# Side-chain substitutions in a nanobody against YgiN

The site considered here on the putative quinol monooxygenase YgiN poses a problem of mixed chemistry. Its helices carry acidic and hydroxyl groups, which are costly to take out of water without a polar partner, beside nonpolar side chains from both helices and strands.

Target sequence: MLWVIATITTAPGHDKDVLNALLDIAPTVRQEAGCQLYQPSQDHPEGPTAYAPPRPDTVTVIEAWDSRQALDDHMATPHMTRFSEATSEWVTHAEIRLIDPVDA

Starting nanobody sequence: QVQLVESGGGMVQPGGSLRLSCAASGFTFRKYPMSWVRRAPGKGPEWVSYINNIFNYPLYADSVKGRFTISRDNAKNTLYLQMNSLKPEDTALYYCARGAALKYEADYWGQGTQVTVSS

The two are predicted to dock like this:
Amino acid sequence: MLWVIATITTAPGHDKDVLNALLDIAPTVRQEAGCQLYQPSQDHPEGPTAYAPPRPDTVTVIEAWDSRQALDDHMATPHMTRFSEATSEWVTHAEIRLIDPVDA
Amino acid sequence: QVQLVESGGGMVQPGGSLRLSCAASGFTFRKYPMSWVRRAPGKGPEWVSYINNIFNYPLYADSVKGRFTISRDNAKNTLYLQMNSLKPEDTALYYCARGAALKYEADYWGQGTQVTVSS
Repeated sequence: MLWVIATITTAPGHDKDVLNALLDIAPTVRQEAGCQLYQPSQDHPEGPTAYAPPRPDTVTVIEAWDSRQALDDHMATPHMTRFSEATSEWVTHAEIRLIDPVDA
Repeated sequence: QVQLVESGGGMVQPGGSLRLSCAASGFTFRKYPMSWVRRAPGKGPEWVSYINNIFNYPLYADSVKGRFTISRDNAKNTLYLQMNSLKPEDTALYYCARGAALKYEADYWGQGTQVTVSS
């Protein structure tokens, strides 16, 4: 099980556009082989705000994949290419972090 | 018009290194995933590496994993391939391609740059 946190920073006010584009493809991504979780997300407005306030213009995708190969295949799908093309003018920064769960 | 111009090829001894570059023009570079493909003498095209455009997420053929590194500089409209620990079997004409050449889905290709690994 490979966990993934994708963080996308957008031009001002375009976080909704990117989020909507992610929501449009999410059902297709969830049907990909090895996809266990694919959840477009945003910062919670009432979190521990004194220390980590919600970030403006930021979208997060929380993901889980059976293997690195499943993630690699996902990144090369036509729907991910179309998503990238449709959102590229709104995205100013993007970061992907691969996370191994650590069991006791 | 889409243009992809490869450079940086040459002759190198086994174990050596080369860095290939691909200058892109005629399209919005940052909107497209990019690939490297190679063609050895007498063989068909072999996909080498891919990098997507949103996360700069790299993919590699098994034969080059750990030795080659793909990267891109969207400000310079340039794709790179750092090739380390080169082997004679890496000898090929290396092409820059626009798209995910994994499934032969690239739509534009450069002229290629020759890499020759020999004693």

All structures and binding effects described here are computed, not measured in a laboratory. Numbering is sequential along each chain and follows no antibody scheme. Each candidate is made from, and compared with, the template, the best design so far. Substitutions lie in the binder's complementarity-determining regions (CDRs).

## Lys31His and Tyr32Arg

The CDR1 candidate with Lys31His and Tyr32Arg is predicted to bind better than the starting template. Both old residues only graze the target, whereas His31 rests against target Ser88 and Glu89, and Arg32 forms a salt bridge with target Glu85. Charge pairing plausibly suits this acidic helix, although neither substitution is tested alone. Both are carried forward.

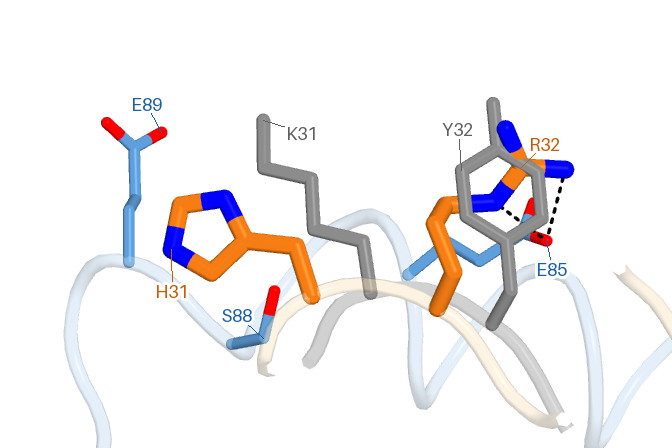
Lys31His and Tyr32Arg beside target Glu85, Ser88 and Glu89, with old side chains gray, new ones orange and target residues blue. Each close-up shows one of several predicted models, with close polar atoms joined by dashes; the discussion ignores those that don't recur across predictions.

## Arg30Gly and Tyr57Asn

As for Arg30Gly with Tyr57Asn, modelled binding ends up far worse. In CDR2, Tyr57 hydrogen-bonds to target Arg68 and Asp72 while lying against Leu71, Met75 and Ile96; the shorter asparagine keeps only marginal contact. Binder Phe55 also loses target Ala6, Ile8 and Glu95, and Gly30 gives up the arginine's light contacts in CDR1.

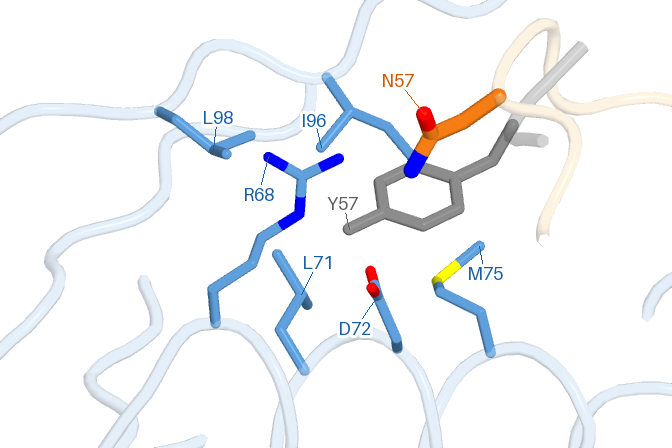
Tyr57Asn among target Arg68, Leu71, Asp72, Met75 and Ile96.

## Ile54Leu and Tyr57Asn

Should CDR2 carry Ile54Leu and Tyr57Asn, predicted affinity falls sharply. Leu54 retains isoleucine's contacts with target Ser84, Ser88 and Val91, but the tyrosine's interactions and the same Phe55 contacts disappear again. The repetition suggests that Tyr57 also helps seat its aromatic neighbor against the target's strands.

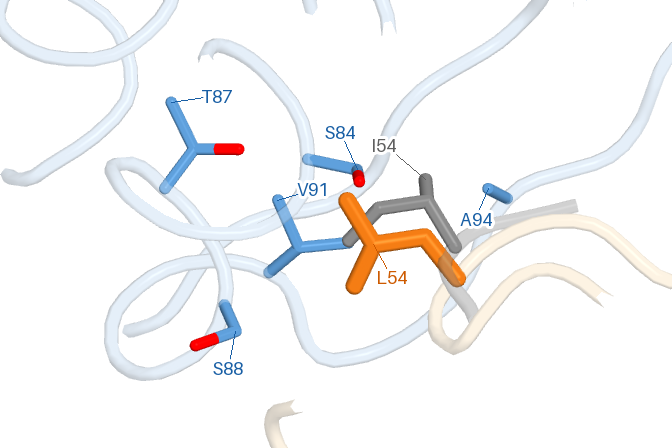
Ile54Leu beside target Ser84, Ser88 and Val91.

## Leu59Thr

In a word, the prediction for Leu59Thr is worse. This CDR2 leucine touches target Asp72 and Ala76, while threonine reaches only Asp72. The smaller, more polar side chain probably covers the helix less well, and contacts gained elsewhere do not compensate.

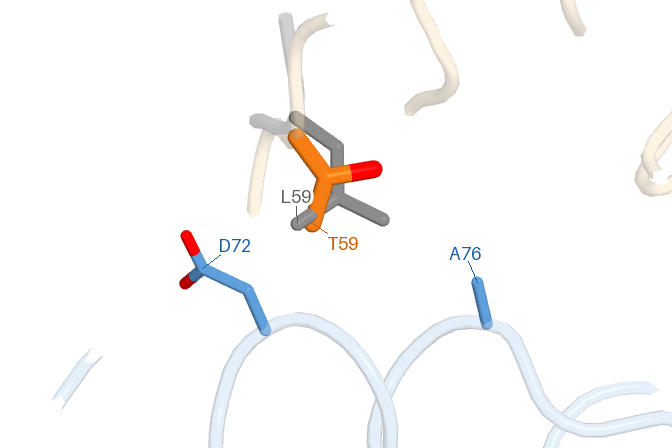
Leu59Thr beside target Asp72 and Ala76.

## Ala100Asn

The computed consequence of Ala100Asn for complex formation is a gain. Alanine in CDR3 scarcely reaches target Thr81; asparagine hydrogen-bonds to it and to the backbone of target Ala76. An amide apparently satisfies polar groups that a methyl cannot. Asn100 joins the template.

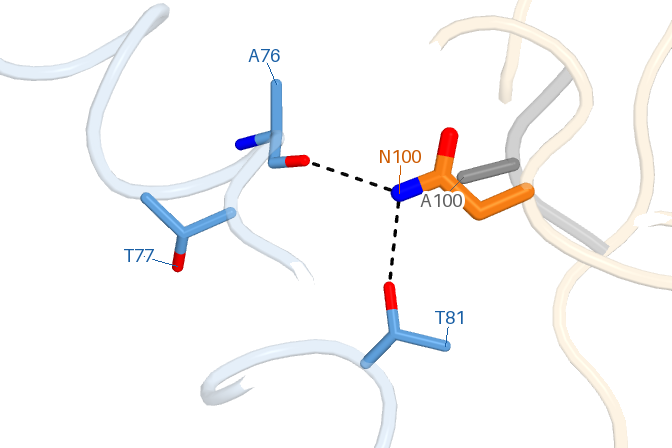
Ala100Asn near target Ala76, Thr77 and Thr81.

## Pro33His

The Pro33His candidate is a worse predicted binder than the template. Histidine keeps this CDR1 position against target Glu85 and adds packing and a backbone hydrogen bond at target Thr81, but binder Tyr50 loses its own bond to that threonine. These contacts do not clearly explain the decline.

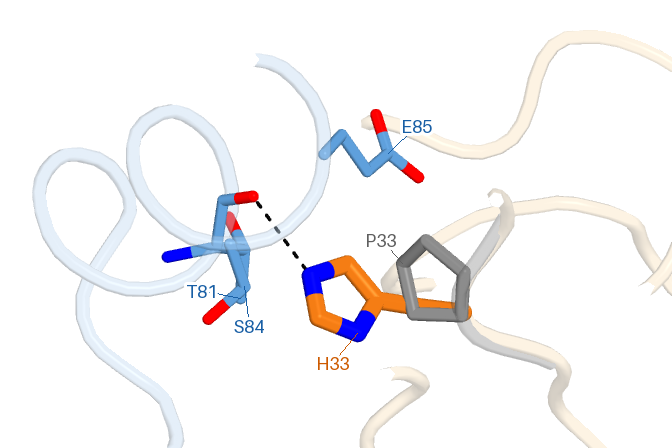
Pro33His beside target Thr81, Ser84 and Glu85.

## His31Val

With His31Val, the binder is expected to bind far worse. Histidine spans target Ser88 and Glu89, whereas valine meets only Ser88, and binder Asn52 loses contact with target Met75. A short, nonpolar branch seems a poor replacement for a polar ring beside a carboxylate.

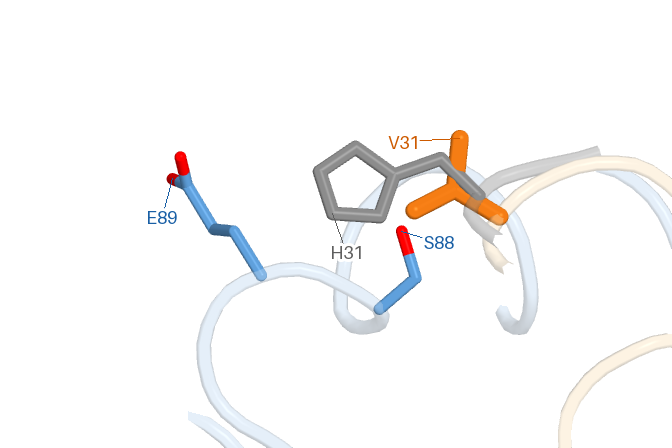
His31Val beside target Ser88 and Glu89.

## Asn52Arg

Should the binder carry Asn52Arg, its computed affinity drops steeply. In CDR2, Asn52 lies against target Met75 and hydrogen-bonds to Ser84. Arginine merely brushes these residues and Met80, while binder Arg30 and Ile54 lose interactions with target Ser88. Its length or positive charge may be difficult to accommodate here.

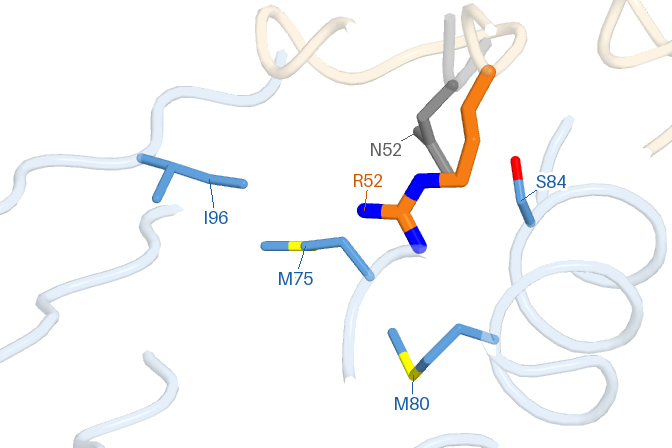
Asn52Arg among target Met75, Met80, Ser84 and Ile96.

## Tyr50Phe

One word sums up the prediction for Tyr50Phe: neutral. Removing this CDR2 hydroxyl removes a hydrogen bond to target Thr81, leaving a ring that skims Met75 and Thr81. The bond therefore appears to contribute little. The template keeps tyrosine.

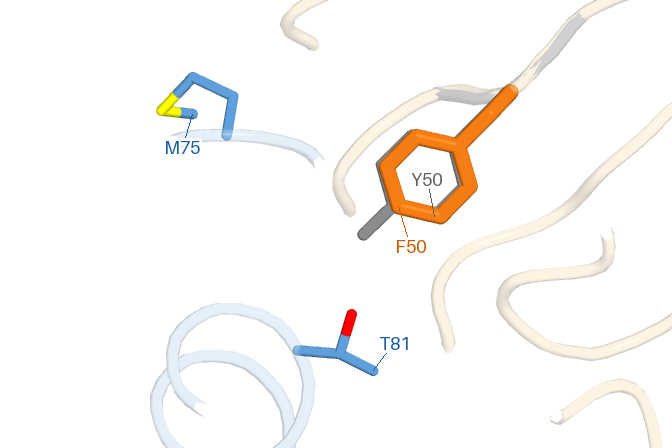
Tyr50Phe near target Met75 and Thr81.

## Asn53Tyr

For complex formation, Asn53Tyr brings a large predicted loss. This CDR2 asparagine hydrogen-bonds to the backbone of target Ser84. Tyrosine bonds instead to the backbone of target Ser88, which binder Arg30 relinquishes, and binder Pro33 and Tyr50 also lose contacts. The ring may find room at its neighbors' expense.

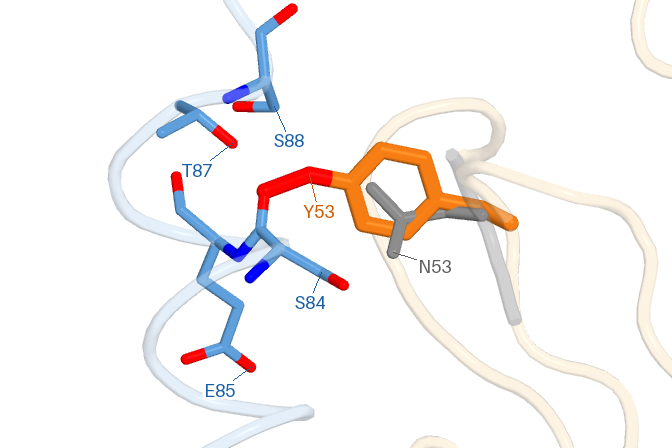
Asn53Tyr beside target Ser84, Glu85, Thr87 and Ser88.

## Asn100Leu and Lys103Gln

The CDR3 candidate with Asn100Leu and Lys103Gln is modelled as a worse binder than the template. Leucine touches target Ala76 but cannot reproduce the amide's hydrogen bonds. Gln103 exchanges lysine's packing against target Ala76 and Pro78 for a bond to the Ala76 backbone. This pair alone cannot show which change is responsible.

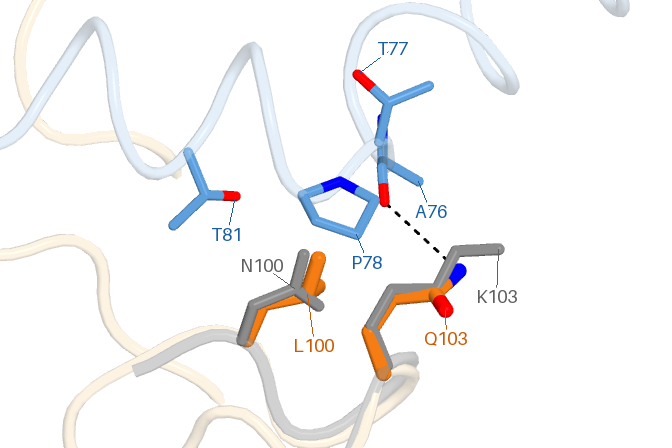
Asn100Leu and Lys103Gln near target Ala76, Thr77, Pro78 and Thr81.

## Ile54Leu

As for Ile54Leu alone, predicted binding ends up about as before. The side chain shifts from target Ser84, Thr87 and Ser88 toward Phe83 and Ala94, keeping Val91. Either aliphatic shape seems acceptable, which further implicates Tyr57Asn in the earlier pairing. Ile54 stays.

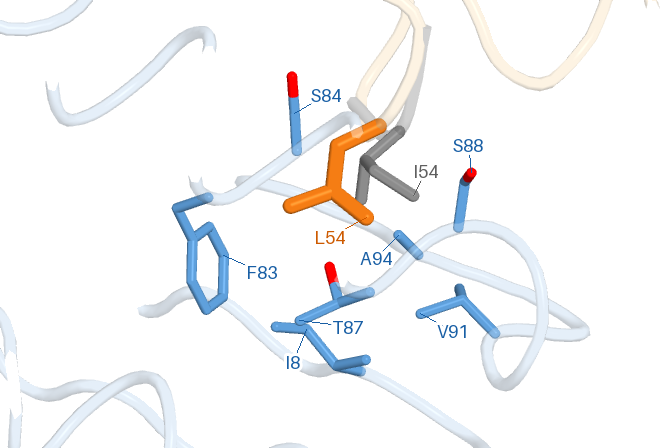
Ile54Leu among target Phe83, Ser84, Thr87, Ser88, Val91 and Ala94.

## Asn53Asp

Should the binder carry Asn53Asp, its affinity is expected to fall greatly. Aspartate still hydrogen-bonds to target Ser84, though no longer to its backbone, and binder Tyr50 and Asn52 lose their hydrogen bonds. Since size hardly changes, the likely causes are the missing amide donor and a negative charge near target Glu85.

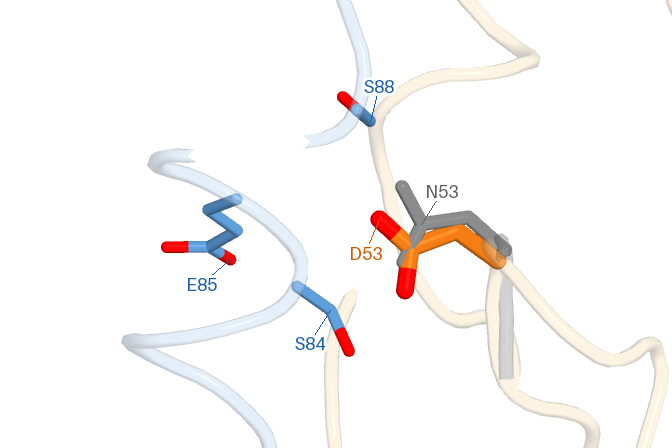
Asn53Asp beside target Ser84, Glu85 and Ser88.

## Lys103Gln

The computed verdict on Lys103Gln alone is neutral. Glutamine keeps contact with target Pro78 and trades packing against Ala76 for a backbone hydrogen bond. The charge appears dispensable, pointing to Asn100Leu as the costly member of the earlier pair. The template retains Lys103.

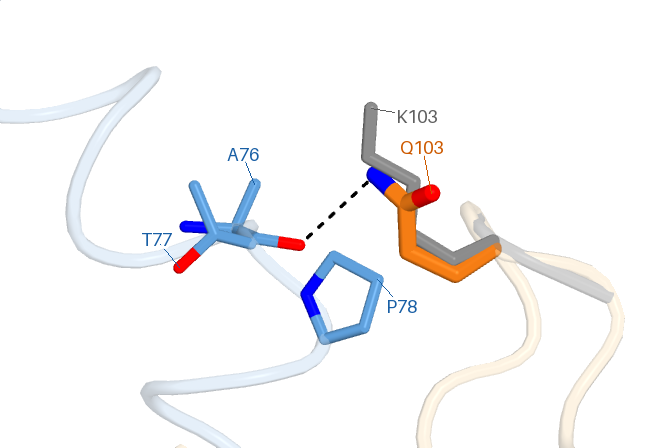
Lys103Gln near target Ala76, Thr77 and Pro78.

## Asn53His

The modelled consequence of Asn53His is a large loss of binding. Histidine preserves the bond to the target Ser84 backbone and adds contact with Glu85, yet binder Arg30 loses its bond to target Ser88. Taken with tyrosine and aspartate, this suggests that the position needs both compactness and a neutral hydrogen-bond donor.

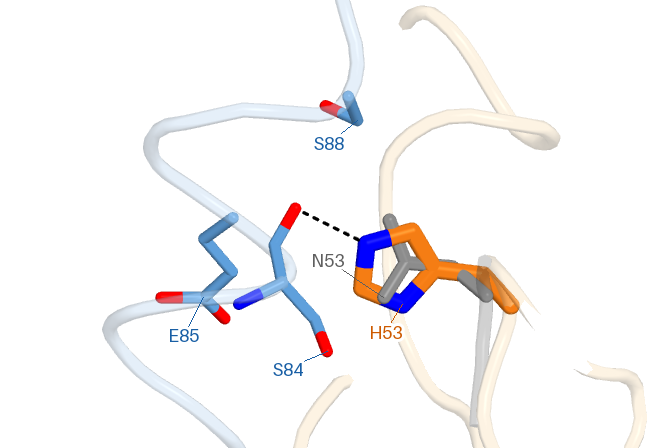
Asn53His beside target Ser84, Glu85 and Ser88.

## Pro33Ser and Lys103Arg

The candidate with Pro33Ser and Lys103Arg is predicted to be about as good a binder as the template, and is not carried forward. Ser33 replaces proline's packing with a hydrogen bond from its own backbone to target Glu85. Arg103, like glutamine, bonds to the target Ala76 backbone and keeps Pro78. Both exchanges may be roughly even.

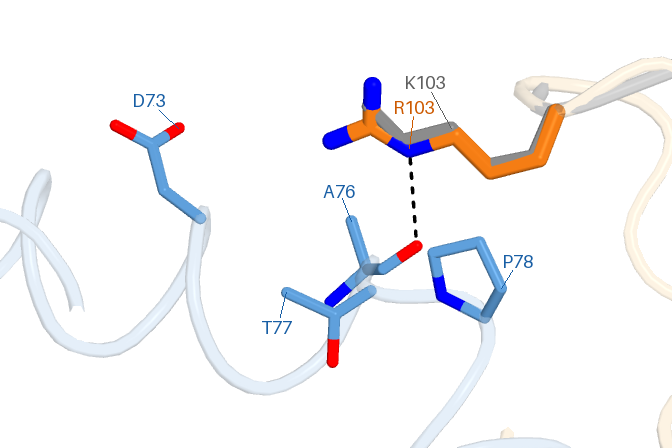
Lys103Arg near target Asp73, Ala76, Thr77 and Pro78.

## Asn52Asp

As for Asn52Asp, the binder ends up binding better in the prediction. Aspartate loses asparagine's hydrogen bond to target Ser84 and retains only a glancing contact with Met75, so the contacts do not explain the gain. Asp52 enters the template.

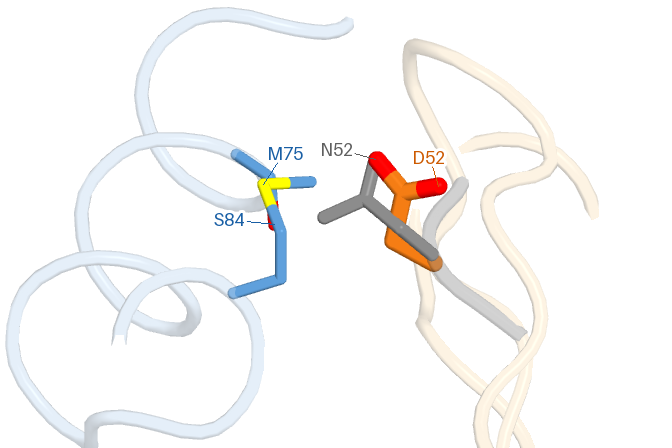
Asn52Asp near target Met75 and Ser84.

## The resulting design and the preferences of the site

The best design combines Lys31His, Tyr32Arg, Asn52Asp and Ala100Asn. Its interface is modelled with confidence, and it is predicted to bind far better than the start.

Final sequence: QVQLVESGGGMVQPGGSLRLSCAASGFTFRHRPMSWVRRAPGKGPEWVSYIDNIFNYPLYADSVKGRFTISRDNAKNTLYLQMNSLKPEDTALYYCARGNALKYEADYWGQGTQVTVSS

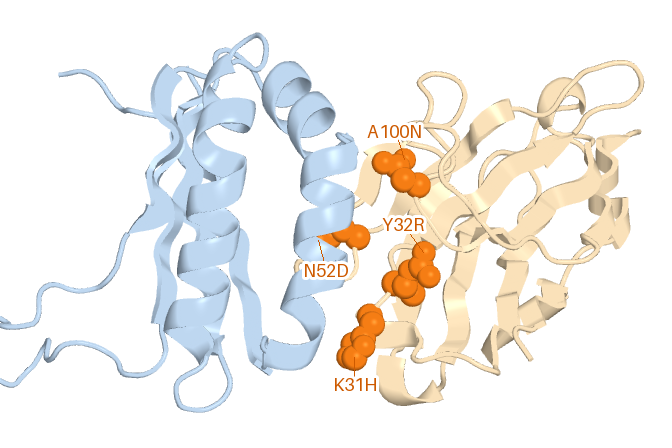
The whole final complex, with the target pale blue, the binder pale orange and side chains that differ from the start as orange spheres.

The predictions favor an aromatic core in CDR2: Phe55 against the target's strands, and Tyr57 combining nonpolar packing with hydrogen bonds to target Arg68 and Asp72. Around it, they prefer leucine to threonine at binder position 59 and accept isoleucine or leucine at 54.

They also favor closely matched polar groups: His31 and Arg32 facing target Glu89 and Glu85, Asn53 at the target Ser84 backbone, and Asn100 bridging target Ala76 and Thr81. Aspartate is preferred at binder position 52, for reasons that remain unclear, while positions 50 and 103 tolerate the replacements tried.

The changes to avoid in the binder, by these predictions, are shortening Tyr57, adding bulk at 33, 52 or 53, placing an acid at 53, and putting aliphatic side chains at 31 or 100.